Designing a minibinder against a GAF domain protein

The target is a GAF domain-containing protein from Bacillota, and the sequence used may represent just one domain of it.

Target sequence: MAEFTRDEPAGDAGPQGGVSTLEGLRARTLAWLREEAGRETRFRELAQAVCSRLCREFPHYSWVGVYMVEGDRLKLWAWDGPEPTQHVEIPLNAGLCGWAASTGQVANVPDVRKDPRYLQCFVSCQSEIVVPIARDGKVYGEIDIDSDRLAAFGADDEQFLKAVCAILAERAAADAEVRAVGGRTTGRPA

The site is mostly loop. It runs from Q86 to G95, takes in the helical residues G98 and W99, and continues from R113 to Q120 and V123, offering a mix of polar side chains, nonpolar surfaces and backbone groups.

The binder is a 63-residue helical protein, so any residue numbered higher than that belongs to the target.

Starting design: MSLEEMSTEELIALFRELAAEVGFDGEIAERITEQSRHPEYPEAARANLIFYIETHRAELRRR

Modelled complex:
């Protein structure tokens, strides 16, 4: 009986095994994305593939969307999740998405009900992270992830999503559809 | 007067009127109201109010 308690250490998929499991999943996701980004795929299709994969593979990513800057608006180009959002177009100064696009900074909000930047969308949403798709001082868009869990996004999620957005930004900069709508320089006054 | 020219208190009053008319969740509406008056991010709070007002107006036009 005591042997089973002792036999849980190395190689077991316990809570610390979650680090190796999630680390492996994040690594495989990035490898997949680099492969997909290397294909002759339009950015919008790549963004949709990213949304669907992130939403499917990561249980704490309850809804995933990609908003792209079009003039003074953020337009929803891709998403995956249990239901559509009503926020298909957001002014650049509204919500966590507007704040992230305007500043070029990550917004990682552990409790959306305590943050006045939060724009209410899903009743079930408890936390949100917005990561800019940005390159060379220009914001093309952002990944927006809602979670039904409080404080769903740790430092490892931020690092992972920044890496995802770096790959997306490289493709966005070269994409004809994205170039036709432009982007914005960070720090622009309201 | 455009919404962007209205004071925060005028925007709150309009938001609350429209929110009640569309049946927006009352507890959420009160939270938004409280956060708008002394917000850590005053420009974001105003922009959110304007967005809710426009969304509610669009909802009412569809009915």
């Amino acid at each position: 009986m005591a042997e089973f308690t002792r036999d849980e250490p190395a190689g077991d998929a316990g809570p610390q095994g979650g680090v190796s499991t999630l680390e492996g999943l994040r690594a495989r996701t990035l490898a997949w994305l680099r492969e997909e980004a290397g294909r002759e795929t339009r950015f919008r299709e790549l963004a949709q593939a990213v949304c669907s994969r992130l939403c499917r593979e990561f249980p704490h990513y309850s809804w995933v969307g990609v908003y792209m800057v079009e003039g003074d608006r953020l337009k929803l180009w891709a998403w995956d999740g249990p239901e559509p959002t009503q926020h298909v177009e957001i002014p650049l100064n509204a919500g966590l998405c507007g704040w992230a696009a305007s500043t070029g900074q990550v917004a990682n909000v552990p409790d959306v009900r305590k943050d006045p930047r939060y724009l209410q969308c899903f009743v079930s949403c408890q936390s949100e992270i917005v990561v800019p798709i940005a390159r060379d001082g220009k914001v093309y868009g952002e990944i927006d992830i809602d979670s039904d869990r409080l404080a769903a996004f740790g430092a490892d999620d931020e690092q992972f999503l920044k890496a995802v957005c770096a790959i997306l930004a490289e493709r966005a900069a070269a994409d004809a559809e994205v170039r036709a709508v432009g982007g914005r320089t960070t720090g622009r006054p309201a | 007067m455009s919404l962007e020219e209205m004071s925060t208190e005028e925007l709150i009053a309009l938001f609350r009127e429209l929110a009640a008319e569309v049946g927006f969740d009352g507890e959420i509406a009160e939270r938004i109201t409280e956060q708008s008056r002394h917000p850590e991010y005053p420009e974001a709070a105003r922009a959110n109010l304007i967005f809710y007002i426009e969304t509610h107006r669009a909802e009412l036009r569809r009915r």

All structures and changes in binding described here come from computation, and none has been checked by measurement. Each variant is made from, and compared with, the best design up to that point, called the template.

Q: Binder I28, in helix 2, rests against target Q120. What does the substitution I28S do?

A: Predicted binding is stronger, and this variant becomes the template. S28 forms a hydrogen bond to Q120, while binder N48 loses one to the P116 backbone. A small hydroxyl side chain probably suits the polar glutamine better than a hydrocarbon does.

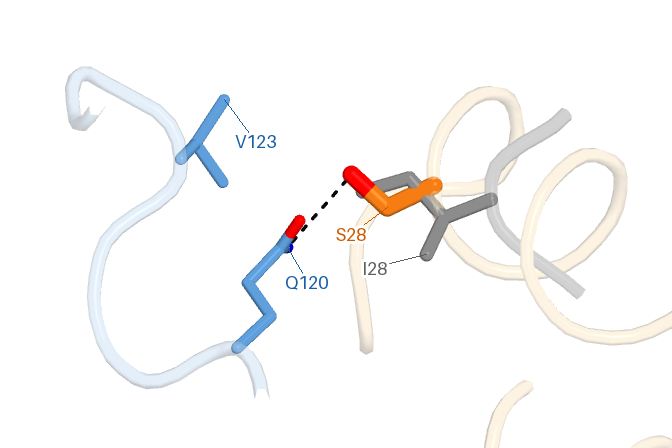
I28S near target Q120 and V123, with the old side chain in gray, the new one in orange and target residues in blue. Dashes in these pictures mark polar contacts in a single prediction; the text follows the consensus of the predictions, so the two can differ.

Q: Binder Y52, in helix 3, lies against target L119 and hydrogen-bonds to the Q120 backbone, while S28 also bonds to Q120. What happens with S28Q and Y52W together?

A: The modelled interaction gets much weaker, so the template stands. Q28 still touches Q120 and W52 still touches L119, but neither keeps its hydrogen bond. Binder R31 also leaves R113, although N48 regains its bond to P116. The lost bonds to Q120 are a likely cause, but the two substitutions cannot be judged separately.

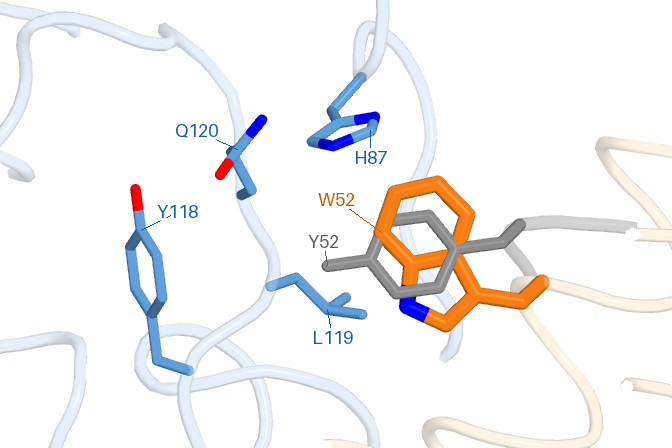
Y52W with target H87, Y118, L119 and Q120.

Q: In helix 3, binder T55 and R62 only graze target Q86. How does T55W with R62S fare?

A: The pair is predicted to be damaging and is dropped. W55 settles against Q86, and S62 makes no lasting contact. The contacts do not explain the decline.

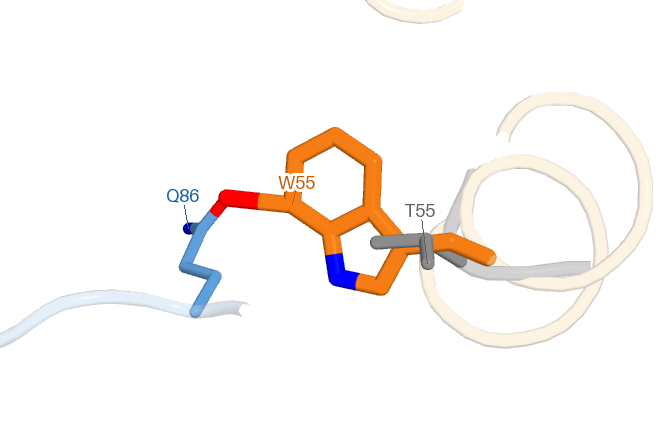
T55W beside target Q86.

Q: Binder Y41, in the loop before helix 3, lies against target P116 and R117. What is the effect of Y41K?

A: Predicted binding is far weaker, and Y41 stays. The variant has no reliable placement on the target. Lysine probably lacks the flat surface that fits against proline and arginine, and it would bring a positive charge close to R117.

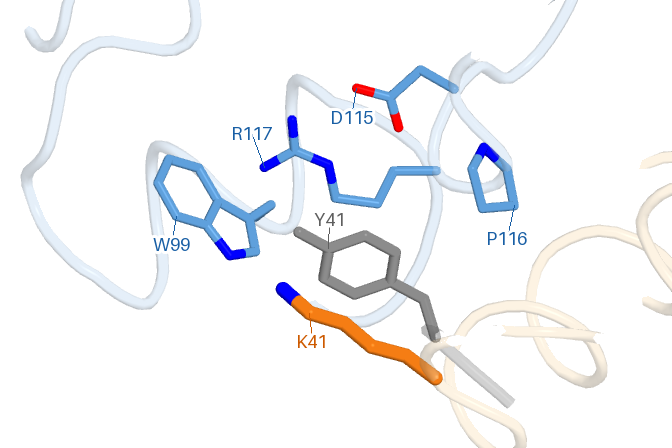
Y41K overlaid on the template's pose, with target W99, D115, P116 and R117.

Q: Binder Q35, in helix 2, hydrogen-bonds to the backbone of target R113 and touches P116. What comes of Q35N?

A: It is predicted to be tolerated, with essentially no change, and the template is retained. The shorter amide keeps the bond to R113 but no longer reaches P116. Elsewhere, N48 gains a bond to the P116 backbone and R31 loses one to Q120, so the gains and losses may cancel.

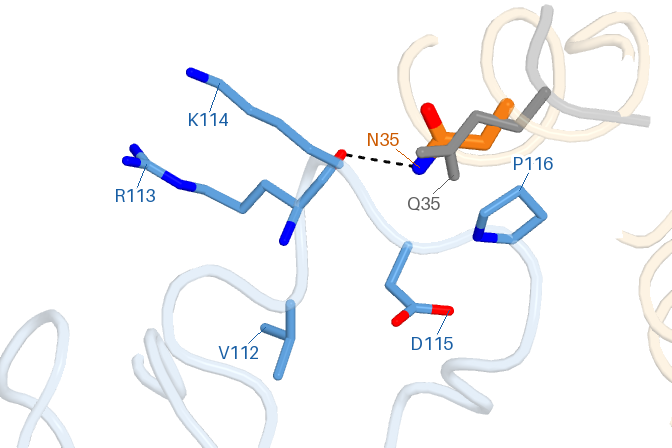
Q35N with target residues V112 through P116.

Q: What if binder Y52, with its L119 contact and its bond to the Q120 backbone, undergoes Y52I alone?

A: This is predicted to be severely damaging, so tyrosine remains. I52 still meets L119 but has no polar group to offer Q120. Binder A47 also loses contact with A94, while N48 picks up its P116 bond. Hydrophobic contact alone appears insufficient at position 52.

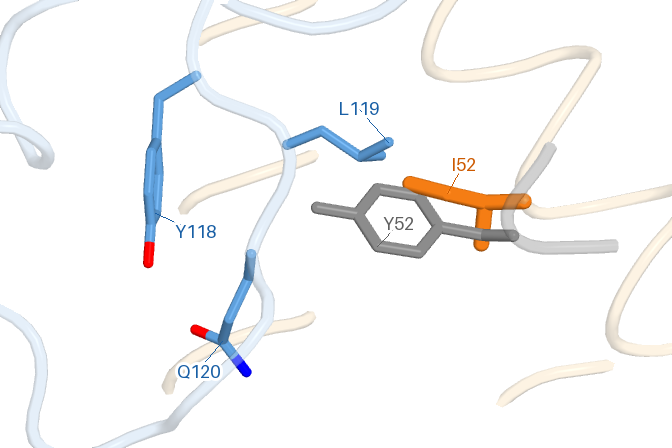
Y52I with target Y118, L119 and Q120.

Q: Binder E59, in helix 3, hydrogen-bonds to target Q86. What does E59D change?

A: Predicted binding is about the same, and the substitution is not adopted. The shorter D59 has no persistent contact with the target. This suggests that the bond to Q86 contributes little, perhaps because water can satisfy both partners nearly as well.

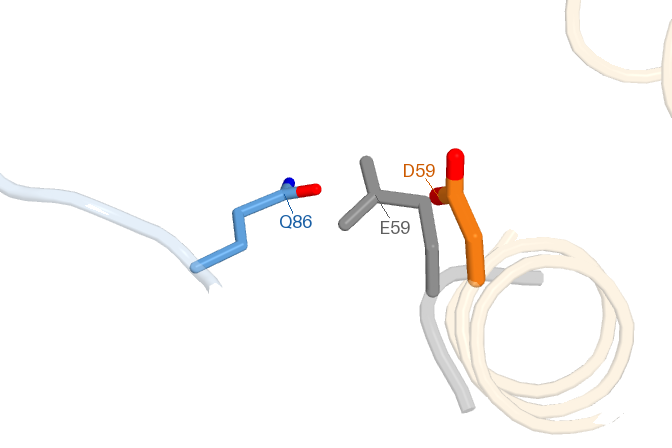
E59D beside target Q86.

Q: Binder E5 sits in a loop with no regular target contact, Q35 engages target R113 and P116, and A44 in helix 3 touches R117. What follows from E5D, Q35I and A44F together?

A: The combination is predicted to be advantageous, and all three enter the template. F44 keeps the R117 contact and also reaches N93, A94, G98 and W99. I35 trades the R113 bond for contact with K114 while staying against P116, N48 regains its P116 bond, and D5 remains off the interface. The ring plausibly fills space that alanine leaves empty, though this variant cannot assign the gain to one substitution.

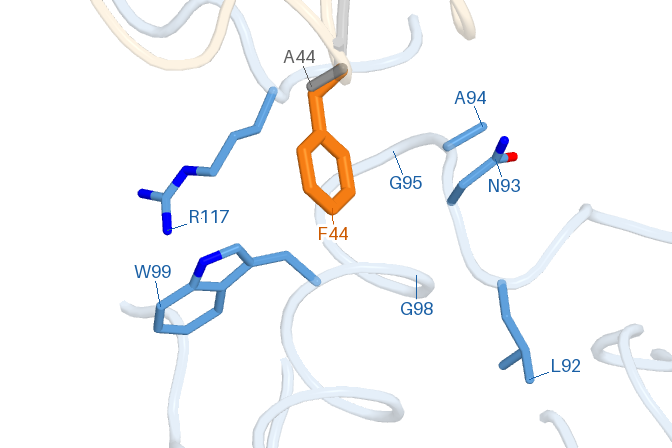
A44F with target L92 through G95, G98, W99 and R117.

Q: In helix 3, binder A45 just brushes target P116, and A47 rests on N93 and A94. What do A45I and A47G do as a pair?

A: The modelled interaction gets stronger, and both are carried forward. I45 sits against P116, whereas G47 makes only faint contact with N93 and A94. Binder E43 now meets N93, N48 loses its P116 bond, and R31 comes close to the similarly charged R113. Better coverage of the proline, or room for the helix to settle, may outweigh these costs, but neither substitution is tested alone.

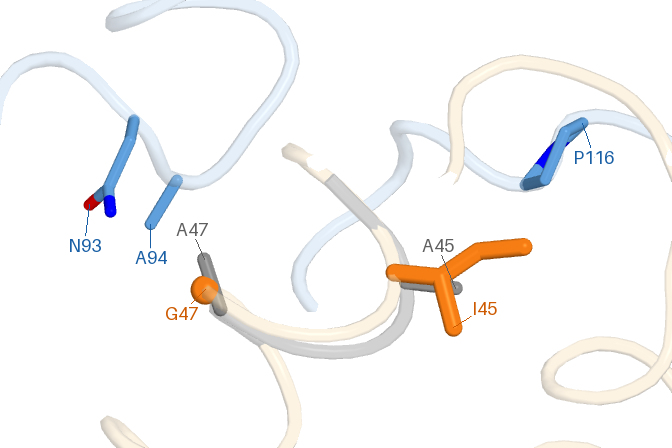
A47G and A45I with target N93, A94 and P116.

Q: Binder F44 contacts target N93, A94, G98, W99 and R117. How does F44K compare?

A: Predicted binding is much weaker, and the template keeps phenylalanine. No convincing complex emerges. A flexible, charged chain is probably a poor stand-in for a ring beside W99, and R117 may repel it.

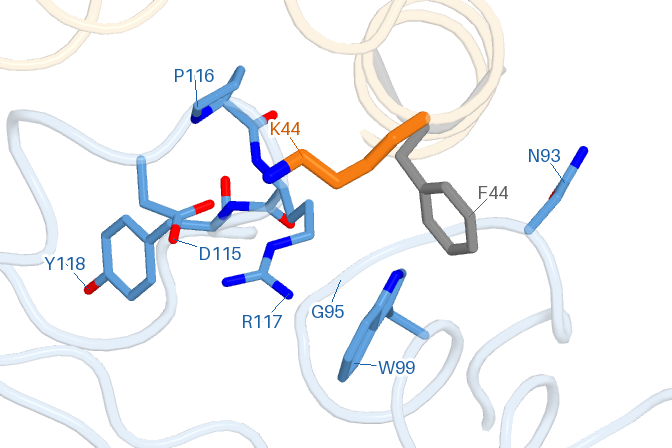
F44K overlaid on the template's pose, with target N93, G95, W99 and D115 through Y118.

Q: And F44M, at the same binder position beside target W99 and R117?

A: The modelled interaction gets far weaker, so the variant is set aside. M44 lies against Q120, C121 and F122 instead, which points to a shifted binder. E43 leaves N93, and R31 is no longer close to the charge of R113. Methionine is nonpolar, so its result suggests that the original spot also needs the shape of the ring.

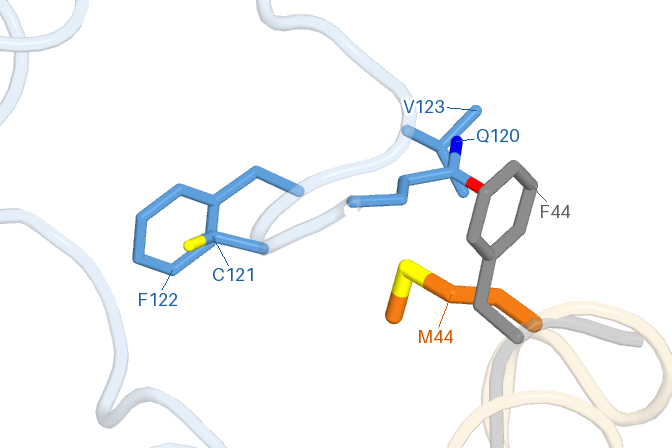
F44M with target Q120 through V123, with the template binder overlaid on the variant's pose.

Q: Binder Y41 now touches target W99 as well as P116 and R117, and F44 lies beside W99 and R117. N48, in helix 3, contacts L119 and hydrogen-bonds to the backbone of G95, R117 and Y118. What results from Y41W, F44Y and N48A?

A: The set is predicted to be highly damaging and is not kept. The binder cannot be placed with confidence. Alanine cannot make the side-chain bonds of N48, and the larger aromatics may crowd the site, but the share of each is unknown.

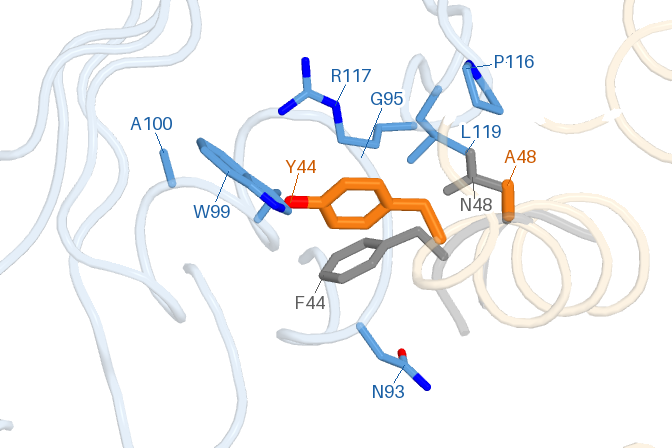
F44Y and N48A overlaid on the template's pose, with target N93, G95, W99, A100, P116, R117 and L119.

Q: Binder F44 covers the patch around target W99, while Y52 engages L119 and the Q120 backbone. What about F44A with Y52R?

A: Predicted binding is far weaker, leaving the template as it is. The binder's position becomes uncertain. Earlier designs dock with alanine at 44, so Y52R, or the loss of both rings in this template, is a likelier explanation than F44A alone.

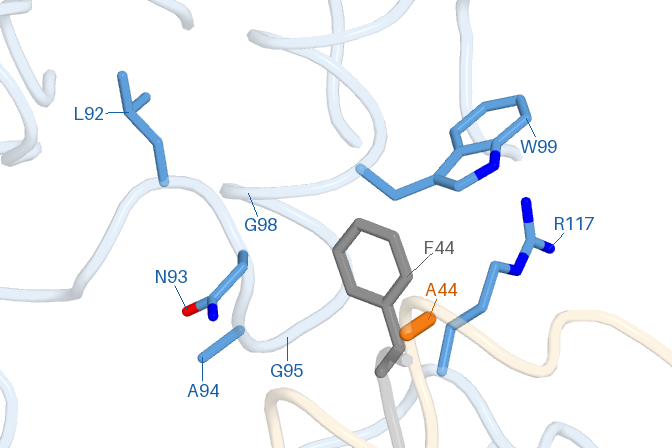
F44A with target L92 through G95, G98, W99 and R117.

Q: Binder S28 bonds to target Q120, F44 sits by W99, and N48 bonds to the backbone of G95, R117 and Y118. What is the result of S28L, F44Q and N48L?

A: The modelled interaction gets much weaker, and none of them is retained. There is no dependable pose to inspect. Leucines replace hydrogen-bonding side chains while a polar amide replaces the ring, so each could be mismatched with its surroundings.

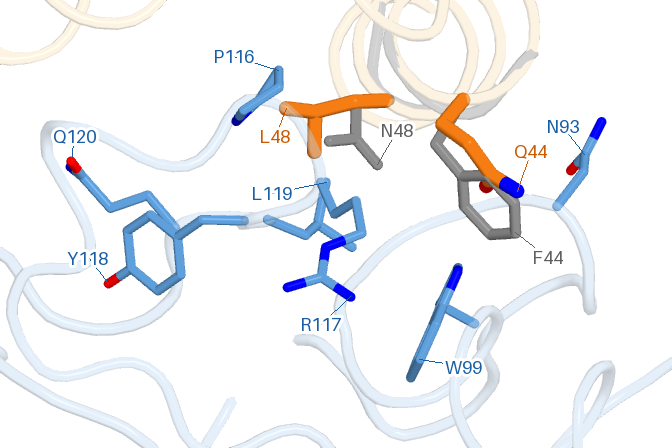
F44Q and N48L overlaid on the template's pose, with target N93, W99 and P116 through Q120.

Q: Binder Y52 spans target L119 and the Q120 backbone. How does Y52S turn out?

A: It is predicted to be damaging, and Y52 is kept. S52 hardly reaches L119 and makes no bond to Q120, although N48 recovers its P116 bond. Serine has a hydroxyl but is probably too short to deliver it. The decline is milder than with Y52I, which starts from an earlier template, and the contacts do not show why.

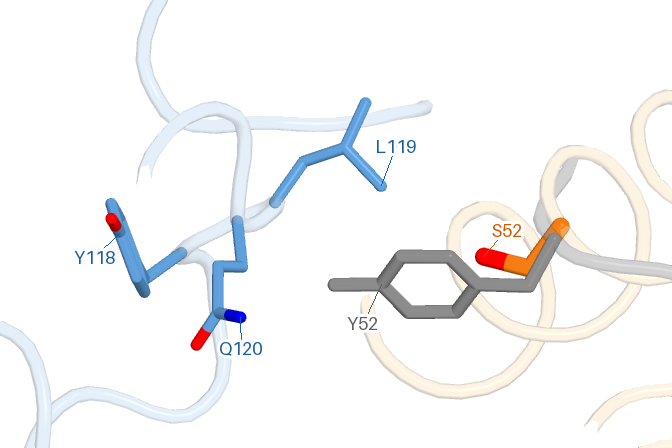
Y52S with target Y118, L119 and Q120.

Q: Binder E40, in the loop before helix 3, lightly touches target P116, and F44 lies against the patch around W99. What do E40D and F44P produce?

A: Predicted binding is much weaker, and the template is unchanged. No trustworthy arrangement of the two proteins is found. Proline removes the aromatic surface and may disturb the helix, while the effect of E40D cannot be separated out.

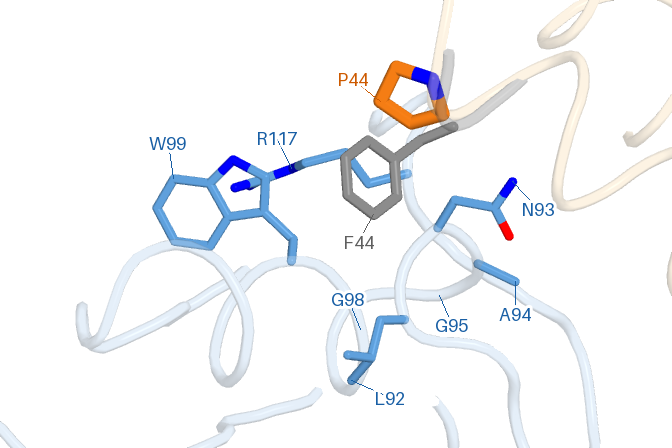
F44P overlaid on the template's pose, with target L92 through G95, G98, W99 and R117.

The best design overall carries E5D, I28S, Q35I, A44F, A45I and A47G. Its predicted binding is far stronger than that of the starting design, and its interface is modelled with confidence.

Final design: MSLEDMSTEELIALFRELAAEVGFDGESAERITEISRHPEYPEFIRGNLIFYIETHRAELRRR

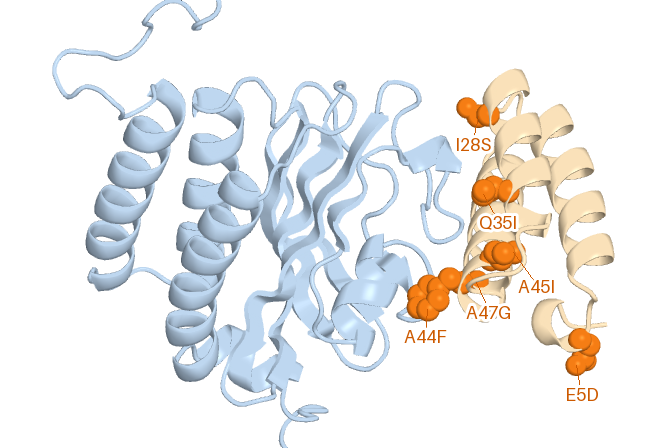
The whole final complex, with the target in pale blue, the binder in pale orange and side chains that differ from the start as orange spheres.

For this target, the predictions favor a core of aromatic binder residues: Y41 against W99, P116 and R117, F44 across N93, A94, G98, W99 and R117, and Y52 against L119 with a bond to the Q120 backbone. They also favor a small hydrogen-bonding side chain at 28, facing Q120. N48 appears to anchor the core through the target backbone, though it is only ever changed alongside other residues. F51 covers H87, P91 and L119 but is never varied.

Isoleucines at 35 and 45 around P116, and glycine at 47, belong to the favored design without individual proof of benefit. Added contact with Q86 brings no predicted gain in the variant tried, and the bond to it seems dispensable. The predictions argue against lysine at 41 or 44, methionine at 44, and replacements at 52 that give up the Q120 backbone bond.